Side-chain swaps in an antibody against a PF08974 domain protein

The starting design is an antibody Fv that lays its heavy chain (HC) loops across the acidic helices of a PF08974 domain protein from Bacillota, while its light chain (LC) meets an adjoining loop and helix.

Target: MKIDFDNKQMDLLNKIGFPFSLSEDLSDDDILLIDEKVSEYFQLNGIDNDRVNDIGFLCESIIDCIS

Starting design: VH: EVQLVQSGAEVKKPGESLKISCKGSGYTFAIKYIAWVRQMPGKGLEWMGMIFPSDSVTRYSPSFQGQVTISADKSITTAYLQWSSLKASDTAMYYCARDYRLSRGIFAYWGQGTLVTVSS VL: DIVMTQTPLSSPVTLGQPASISCRSSQSVEYDSEHIRLSWLQQRPGQPPRLLIYKASTRASGVPDRFSGSGAGTDFTLKISRVEAEDVGVYYCMQYFSLPFTFGGGTKVEIK

Predicted complex (target, then binder):
Amino acid sequence: MKIDFDNKQMDLLNKIGFPFSLSEDLSDDDILLIDEKVSEYFQLNGIDNDRVNDIGFLCESIIDCIS
Amino acid sequence: EVQLVQSGAEVKKPGESLKISCKGSGYTFAIKYIAWVRQMPGKGLEWMGMIFPSDSVTRYSPSFQGQVTISADKSITTAYLQWSSLKASDTAMYYCARDYRLSRGIFAYWGQGTLVTVSS
Amino acid sequence: DIVMTQTPLSSPVTLGQPASISCRSSQSVEYDSEHIRLSWLQQRPGQPPRLLIYKASTRASGVPDRFSGSGAGTDFTLKISRVEAEDVGVYYCMQYFSLPFTFGGGTKVEIK
Repeated sequence: MKIDFDNKQMDLLNKIGFPFSLSEDLSDDDILLIDEKVSEYFQLNGIDNDRVNDIGFLCESIIDCIS
Repeated sequence: EVQLVQSGAEVKKPGESLKISCKGSGYTFAIKYIAWVRQMPGKGLEWMGMIFPSDSVTRYSPSFQGQVTISADKSITTAYLQWSSLKASDTAMYYCARDYRLSRGIFAYWGQGTLVTVSS
Repeated sequence: DIVMTQTPLSSPVTLGQPASISCRSSQSVEYDSEHIRLSWLQQRPGQPPRLLIYKASTRASGVPDRFSGSGAGTDFTLKISRVEAEDVGVYYCMQYFSLPFTFGGGTKVEIK
């Protein structure tokens, strides 16, 4: 599966870091790792006082792309 | 496929303890919120709280804070709802539900429910 | 806590006719027009709840297109364009904007 992430999505994904190229075909295992790391990043950085912030919306948008 | 399978119905007396379970399968258990929802007989739905199993961060509705304990065991992909001392007013159907994505409240997956009956 | 008020409490409907269910929140349940934290659930008799709509208007997977959601801010509507026998049950709105997450009181749809 090849996914065209936008610039903001790519910036976040590169900040998180993955052991594969985000711009090439992604395996099922690659998708699972994105889901895991982005979900954990959301939990740590995407919520302020129980409210979703801009980082959180960006994480949600990434999960939408891989779903 | 994603499944949430809850423990069986319980008949208890006031003052007894209880721990009911919700076993998740077909997904990465640790990275999805599990919520507990109460439905008293003939009544609507009430959100009790939720847990993120990876870090065990737990949030409670104020109505249930201090009344129940929500926990999870990642090694057996199971979430729990627990009372130290049941009351007759705890008689209800209890559901676990899993968040669809990250929004913490898009409950696309539900357990079958656990009926808890507390009578003197 | 955000209070969710549903009307009507009961909606008897002739098969094949439309039904419309209203949900009003005591305060806004959206961050903006793209991030509305409002869901609709269906509970058939004797069954767990089932997700129908999220983000006010997005149908969940496997939900027939006769179900539609609309609204923004504090006023939301679920419509069933042609009620079928399998649509009998209680419908709940739910906000997931602010903790604690809260449900409406429910609207019973039944065949008359």

All structures and outcomes here come from a prediction model, and none is confirmed by experiment. Numbering is sequential along each chain; binder residues carry HC or LC, and unprefixed residues are the target's.

HC Ile31, HC Tyr33 and HC Phe52 line the helix running from Asp35 to Gln43, and HC Leu102 sits against Phe42 and Ile63. LC Tyr31 and LC Leu99 meet the loop from Asp50 to Val52. Each mutant is built on, and compared with, the best design so far, the incumbent.

The first mutant combines HC Thr28Arg, HC Leu102Asn and LC Ser98Glu. Predicted affinity rises, and it becomes the incumbent. Where threonine and serine only grazed the target, the CDR-H1 arginine now pairs with Glu36 and the CDR-L3 glutamate with Arg51. In CDR-H3, asparagine trades leucine's hydrophobic packing for a hydrogen bond to Ser39. Charge pairing plausibly helps, but this mutant cannot apportion credit.

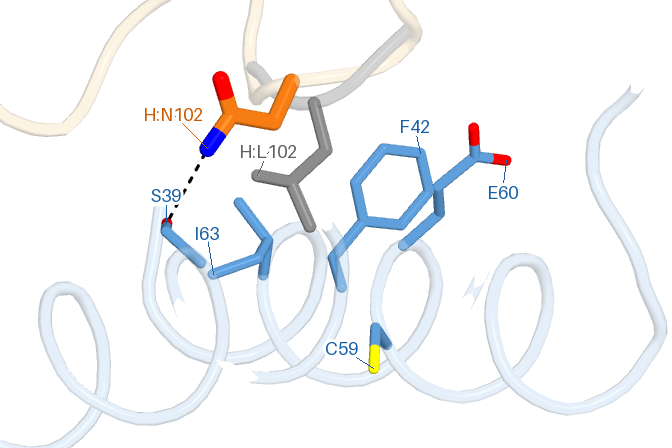
HC Leu102Asn, with the old side chain gray, the new one orange, and target residues including Ser39, Phe42 and Ile63 blue. In every panel, a dashed line is a polar contact in that particular model; the text goes by what most predictions agree on, which may be fewer bonds.

HC Asn102Asp, HC Ser103Arg and LC Glu98Ala together are strongly disfavored by the calculation. The arginine gains a salt bridge to Asp64, but alanine gives up the one to Arg51. Aspartate keeps the Ser39 bond while bringing negative charge close to Asp35, a likely source of repulsion.

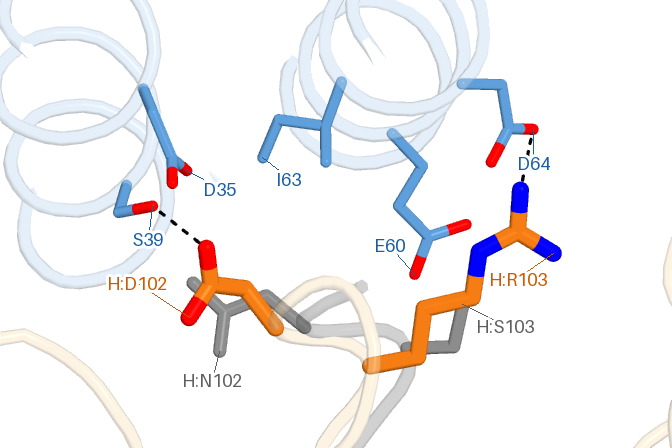
HC Asn102Asp and HC Ser103Arg with target Asp35, Ser39, Glu60 and Asp64.

With HC Ile31Gln alone, computed binding goes down. Isoleucine in CDR-H1 rests across Asp35, Glu36 and Ser39, whereas glutamine keeps only Glu36. A flexible polar side chain seems to cover this helix less well.

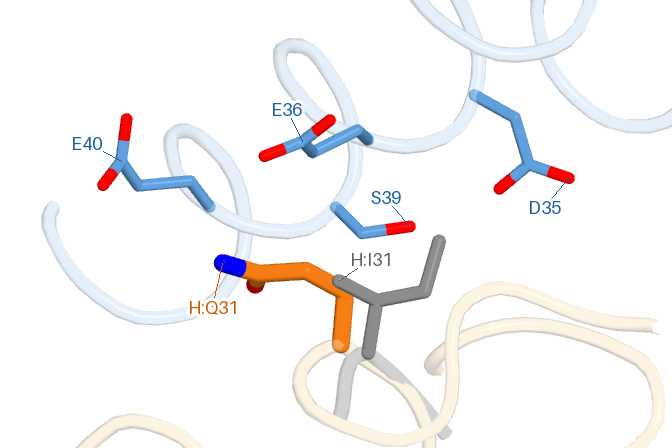
HC Ile31Gln with target Asp35, Glu36 and Ser39.

HC Ile31His is inferior by the score. Histidine leaves Asp35 and Ser39 and hydrogen-bonds to Glu40, which loses its contacts with HC Phe52 and HC Ser54. The new bond apparently does not repay what is lost.

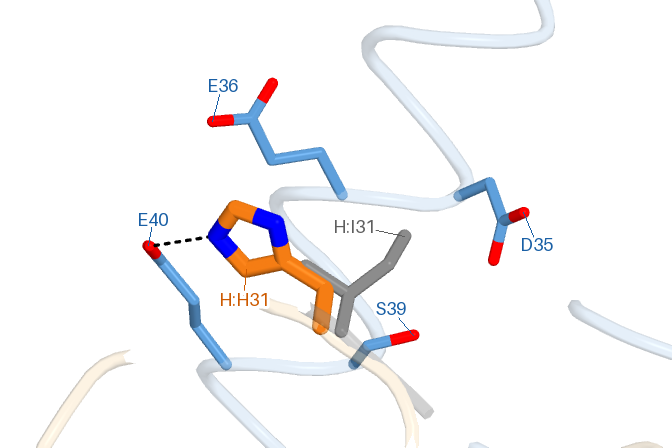
HC Ile31His with target Asp35, Glu36, Ser39 and Glu40.

Combining HC Ile31Leu, HC Asn102Gly and LC His35Arg makes predicted affinity fall sharply. Leucine retains only Glu36, and glycine, lacking a side chain, drops the Ser39 bond and may loosen CDR-H3. The CDR-L1 arginine lies against Phe57 as histidine did, so the visible losses are on the heavy chain.

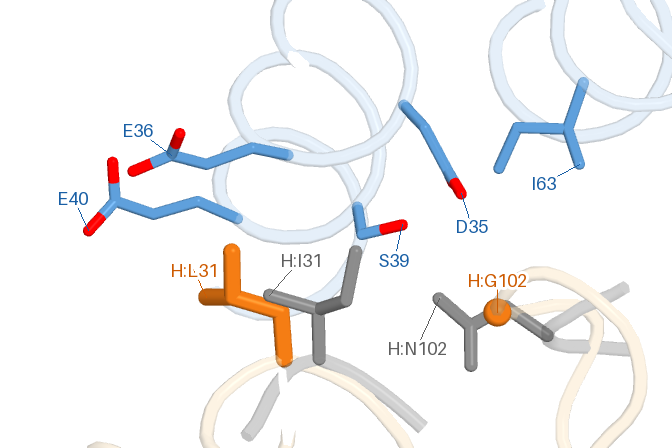
HC Ile31Leu and HC Asn102Gly with target Glu36, Ser39 and Ile63.

A mutant carrying HC Ile31Gln, HC Phe52Met and LC Leu99Pro is much less likely to bind, by the model. Glutamine shifts toward Glu40 and Gln43, methionine loses the ring's contact with Glu40, and HC Tyr33 lets go of Phe42 and Gln43. Proline, which has no amide hydrogen and constrains the loop, loses leucine's backbone hydrogen bond with Asp50.

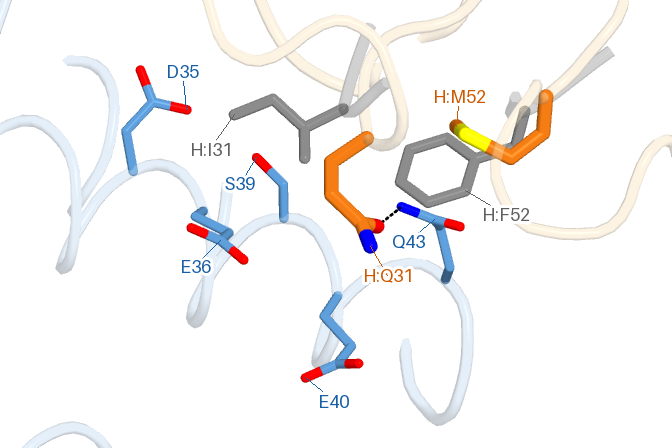
HC Ile31Gln and HC Phe52Met with target Glu36, Glu40 and Gln43.

HC Ile31Tyr, HC Arg59Ser and HC Ser103Lys leave computed binding about level, so the incumbent stays. Tyrosine lies over Glu36 and Glu40, away from Asp35 and Ser39. Serine removes the CDR-H2 salt bridge to Asp50, while lysine adds one from CDR-H3 to Asp64; gain and loss may cancel.

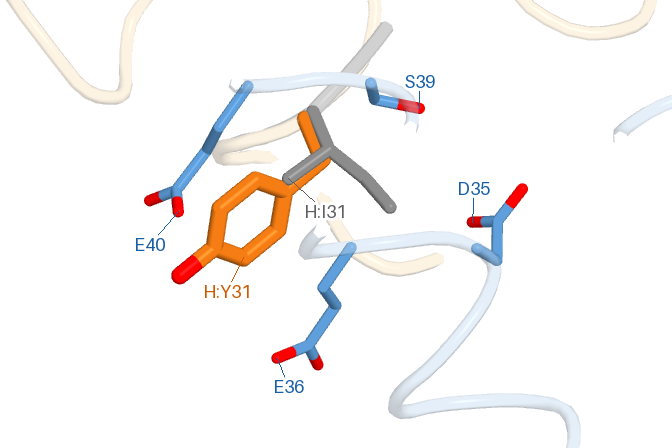
HC Ile31Tyr with target Glu36 and Glu40.

The single swap HC Phe52Asn is far inferior by the score. Asparagine hydrogen-bonds to Gln43, but the CDR-H2 ring had covered both Glu40 and Gln43, and the bond from HC Ser54 to Glu40 also goes. Even these polar target residues seem to prefer a broad face to lean on.

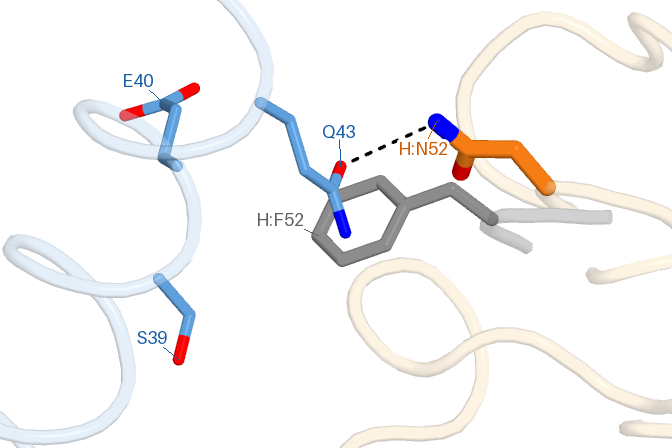
HC Phe52Asn with target Ser39, Glu40 and Gln43.

With HC Arg28Asn, HC Ile31Arg and HC Tyr33Leu, all in CDR-H1, predicted affinity falls steeply. Asparagine surrenders the Glu36 salt bridge, although the new arginine pairs with Glu36 and Glu40. Leucine loses tyrosine's Phe42 contact and Gln43 hydrogen bond, and HC Asp55 stops bonding to Gln43 too. Charge pairing apparently cannot make up for this.

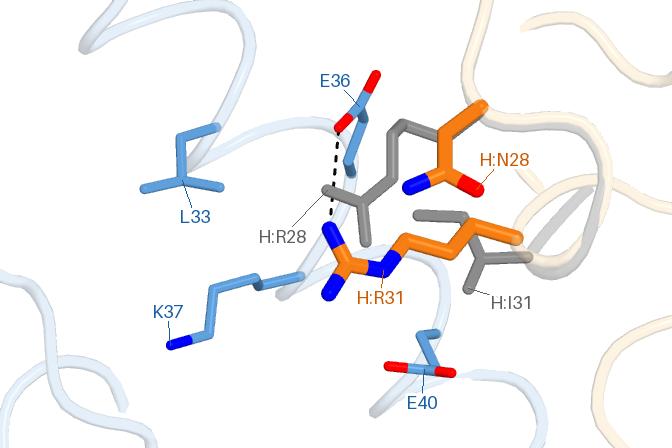
HC Ile31Arg and HC Arg28Asn with target Glu36 and Glu40, the old binder laid onto the new pose.

HC Arg101Asn makes little difference to the calculation and is not kept. At this CDR-H3 position, the Asp64 salt bridge becomes a hydrogen bond, contact with Ile63 survives and Glu60 comes within reach. The positive charge looks dispensable.

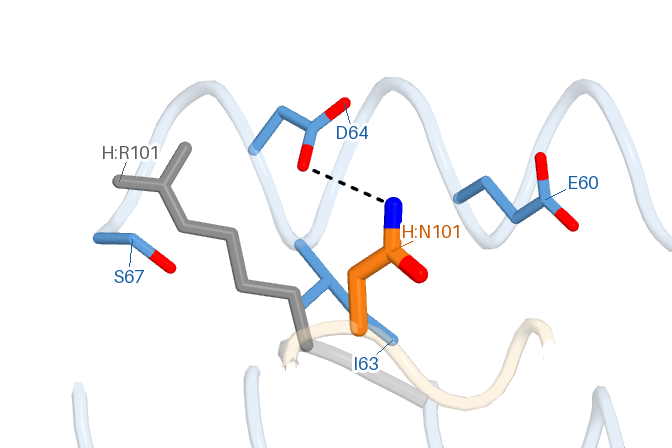
HC Arg101Asn with target Glu60, Ile63 and Asp64.

HC Asp55Ser, HC Arg104Lys and LC Leu99Val send computed binding far down. Serine loses the CDR-H2 hydrogen bond to Gln43, and valine the backbone bond with Asp50. Lysine keeps arginine's charge but abandons Phe42 and Ile47, merely brushing Asp64. Chemically modest swaps thus strip contacts from separate parts of the site.

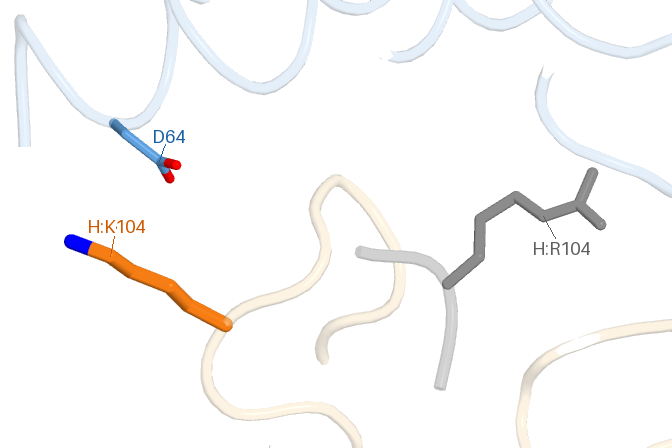
HC Arg104Lys with target Asp64, the old binder superposed on the new pose.

LC Leu99Phe on its own is heavily disfavored by the calculation. Phenylalanine still touches Asp50, but the backbone hydrogen bond disappears, as does the contact of LC Glu98 with Asp50. The larger ring probably keeps CDR-L3 from seating against the target loop.

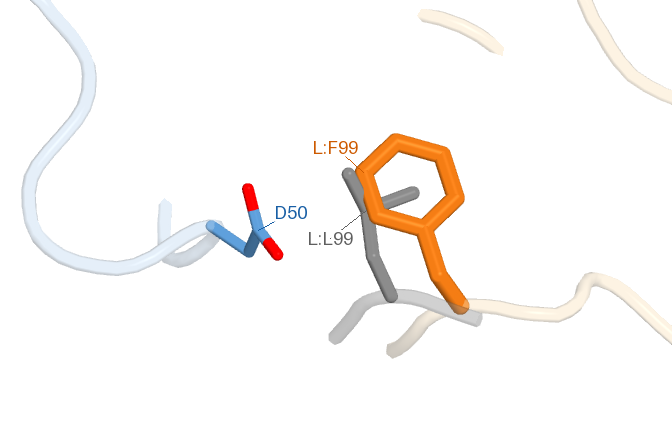
LC Leu99Phe with target Asp50.

The reversion LC Glu98Ser gives a design less likely to bind, by the model. Serine makes no lasting contact where glutamate lay against Asp50 and paired with Arg51. This isolates one of the first mutant's swaps and supports an acid opposite Arg51.

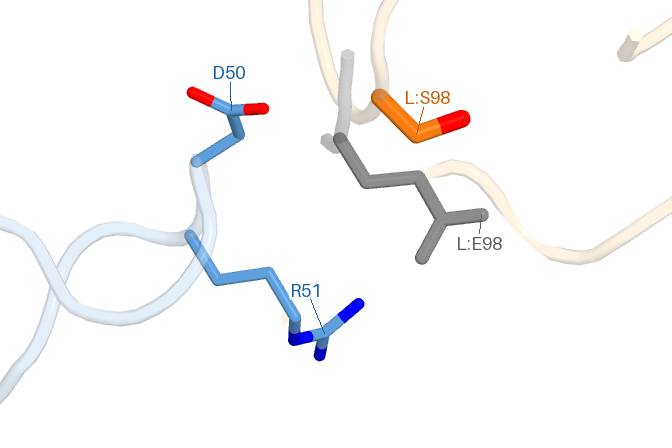
LC Glu98Ser with target Asp50 and Arg51.

HC Lys32Arg is superior by the score and becomes the incumbent. Arginine preserves lysine's salt bridge from CDR-H1 to Asp35 and adds a hydrogen bond to Ser39, presumably because its broad guanidinium group can serve both. Elsewhere, HC Arg104 regains a bond to the Asp50 backbone.

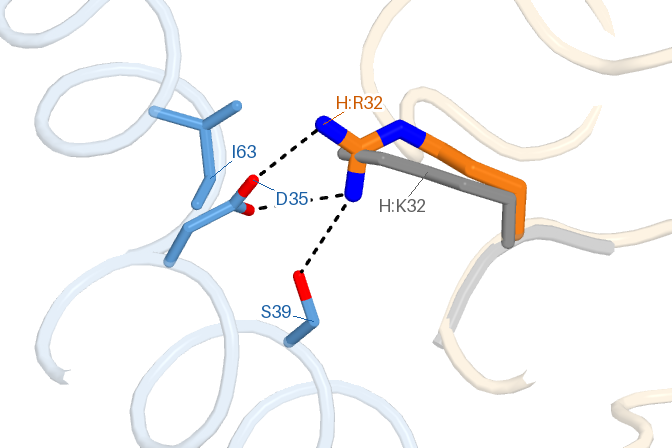
HC Lys32Arg with target Asp35 and Ser39.

After HC Arg101Gln, predicted affinity hardly moves, and the incumbent stands. Glutamine exchanges the Asp64 salt bridge and Ile63 contact for a hydrogen bond to Ser67. Again a neutral polar side chain seems adequate here.

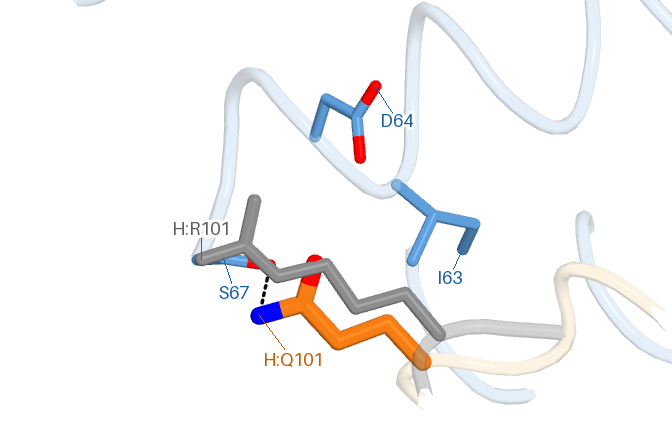
HC Arg101Gln with target Ile63, Asp64 and Ser67.

HC Asn102Leu, HC Arg104Gly and LC Glu98Ser come out about even by the score and are not adopted. Leucine replaces the Ser39 bond with packing against Ser39, Phe42, Cys59 and Ile63. Glycine vacates Phe42 and Ile47, and serine loses the Arg51 salt bridge. Since that reversion was unfavorable alone, leucine may be compensating.

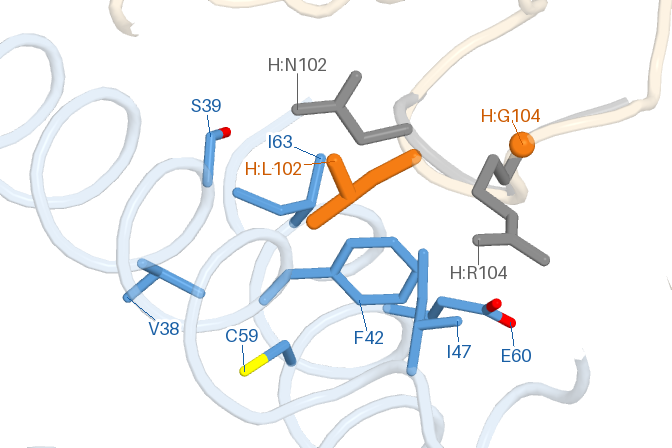
HC Asn102Leu and HC Arg104Gly with target Phe42, Ile47, Cys59 and Ile63.

With HC Arg32Asn, HC Arg104Gln and LC Leu99Tyr, the design is far less likely to bind, by the model. The replaced residues held Asp35, Ser39, Phe42, Ile47 and Asp50. The mutant cannot be placed reliably on the target, so there are no new contacts to explain the result.

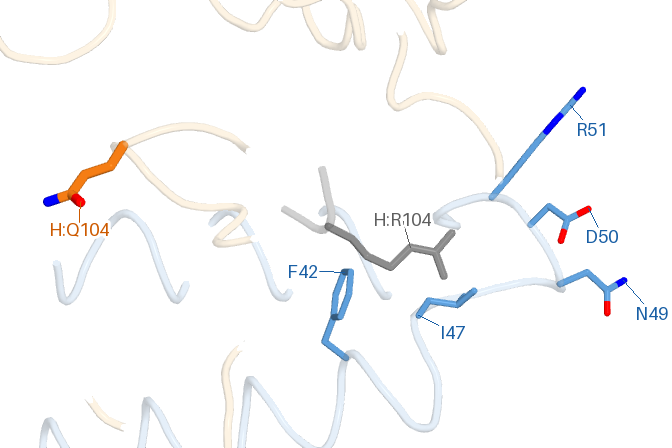
HC Arg104Gln with target Phe42, Ile47 and Asp50, the mutant laid onto the earlier design's pose.

HC Asn102Leu, HC Ile106Val and HC Phe107Tyr together are favored by the calculation and carried forward. Leucine again trades the Ser39 bond for the hydrophobic patch of Phe42, Cys59 and Ile63, now with HC Arg104 and LC Glu98 in place. The other two CDR-H3 positions make no persistent target contact before or after. Leucine is the natural explanation, but those swaps could contribute by shaping the loop.

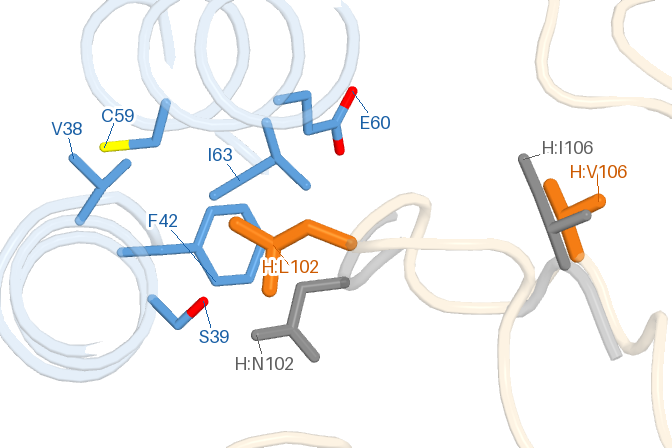
HC Asn102Leu and HC Ile106Val with target Ser39, Phe42, Cys59 and Ile63.

This incumbent is the best design overall, with a confidently modelled interface and predicted binding far above the start. It carries HC Thr28Arg, HC Lys32Arg, HC Ile106Val, HC Phe107Tyr and LC Ser98Glu, with the original HC Leu102 restored.

Final design: VH: EVQLVQSGAEVKKPGESLKISCKGSGYRFAIRYIAWVRQMPGKGLEWMGMIFPSDSVTRYSPSFQGQVTISADKSITTAYLQWSSLKASDTAMYYCARDYRLSRGVYAYWGQGTLVTVSS VL: DIVMTQTPLSSPVTLGQPASISCRSSQSVEYDSEHIRLSWLQQRPGQPPRLLIYKASTRASGVPDRFSGSGAGTDFTLKISRVEAEDVGVYYCMQYFELPFTFGGGTKVEIK

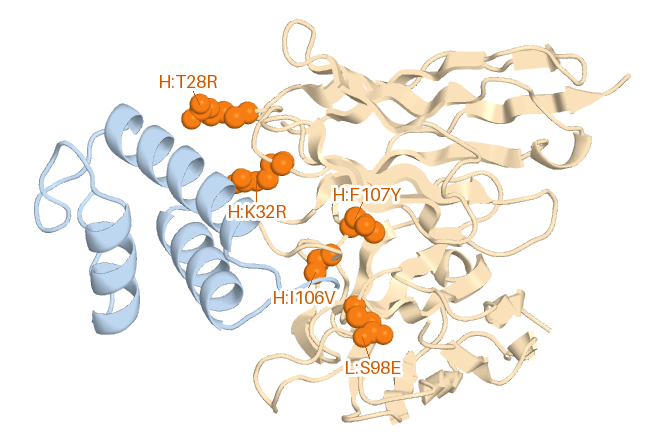
The final complex, target pale blue and binder pale orange, with side chains that differ from the start as orange spheres.

Against this target, the predictions favor well-placed charges around closely fitted nonpolar side chains. The best-supported charges are HC Arg32 at Asp35 and Ser39, and LC Glu98 opposite Arg51; HC Arg28 at Glu36 fits the pattern but is never tested alone. Single swaps also support branched HC Ile31 and aromatic HC Phe52 on the helix, and LC Leu99, with its backbone bond, at Asp50. Evidence from combined swaps suggests keeping hydrophobic HC Leu102, the ring and hydroxyl of HC Tyr33, and long HC Arg104 around Phe42, while HC position 101 tolerates neutral amides. The predictions discourage trading the packing at HC positions 31 and 52 for polar contacts, replacing LC Leu99 and, less certainly, putting an acid at HC position 102 beside Asp35.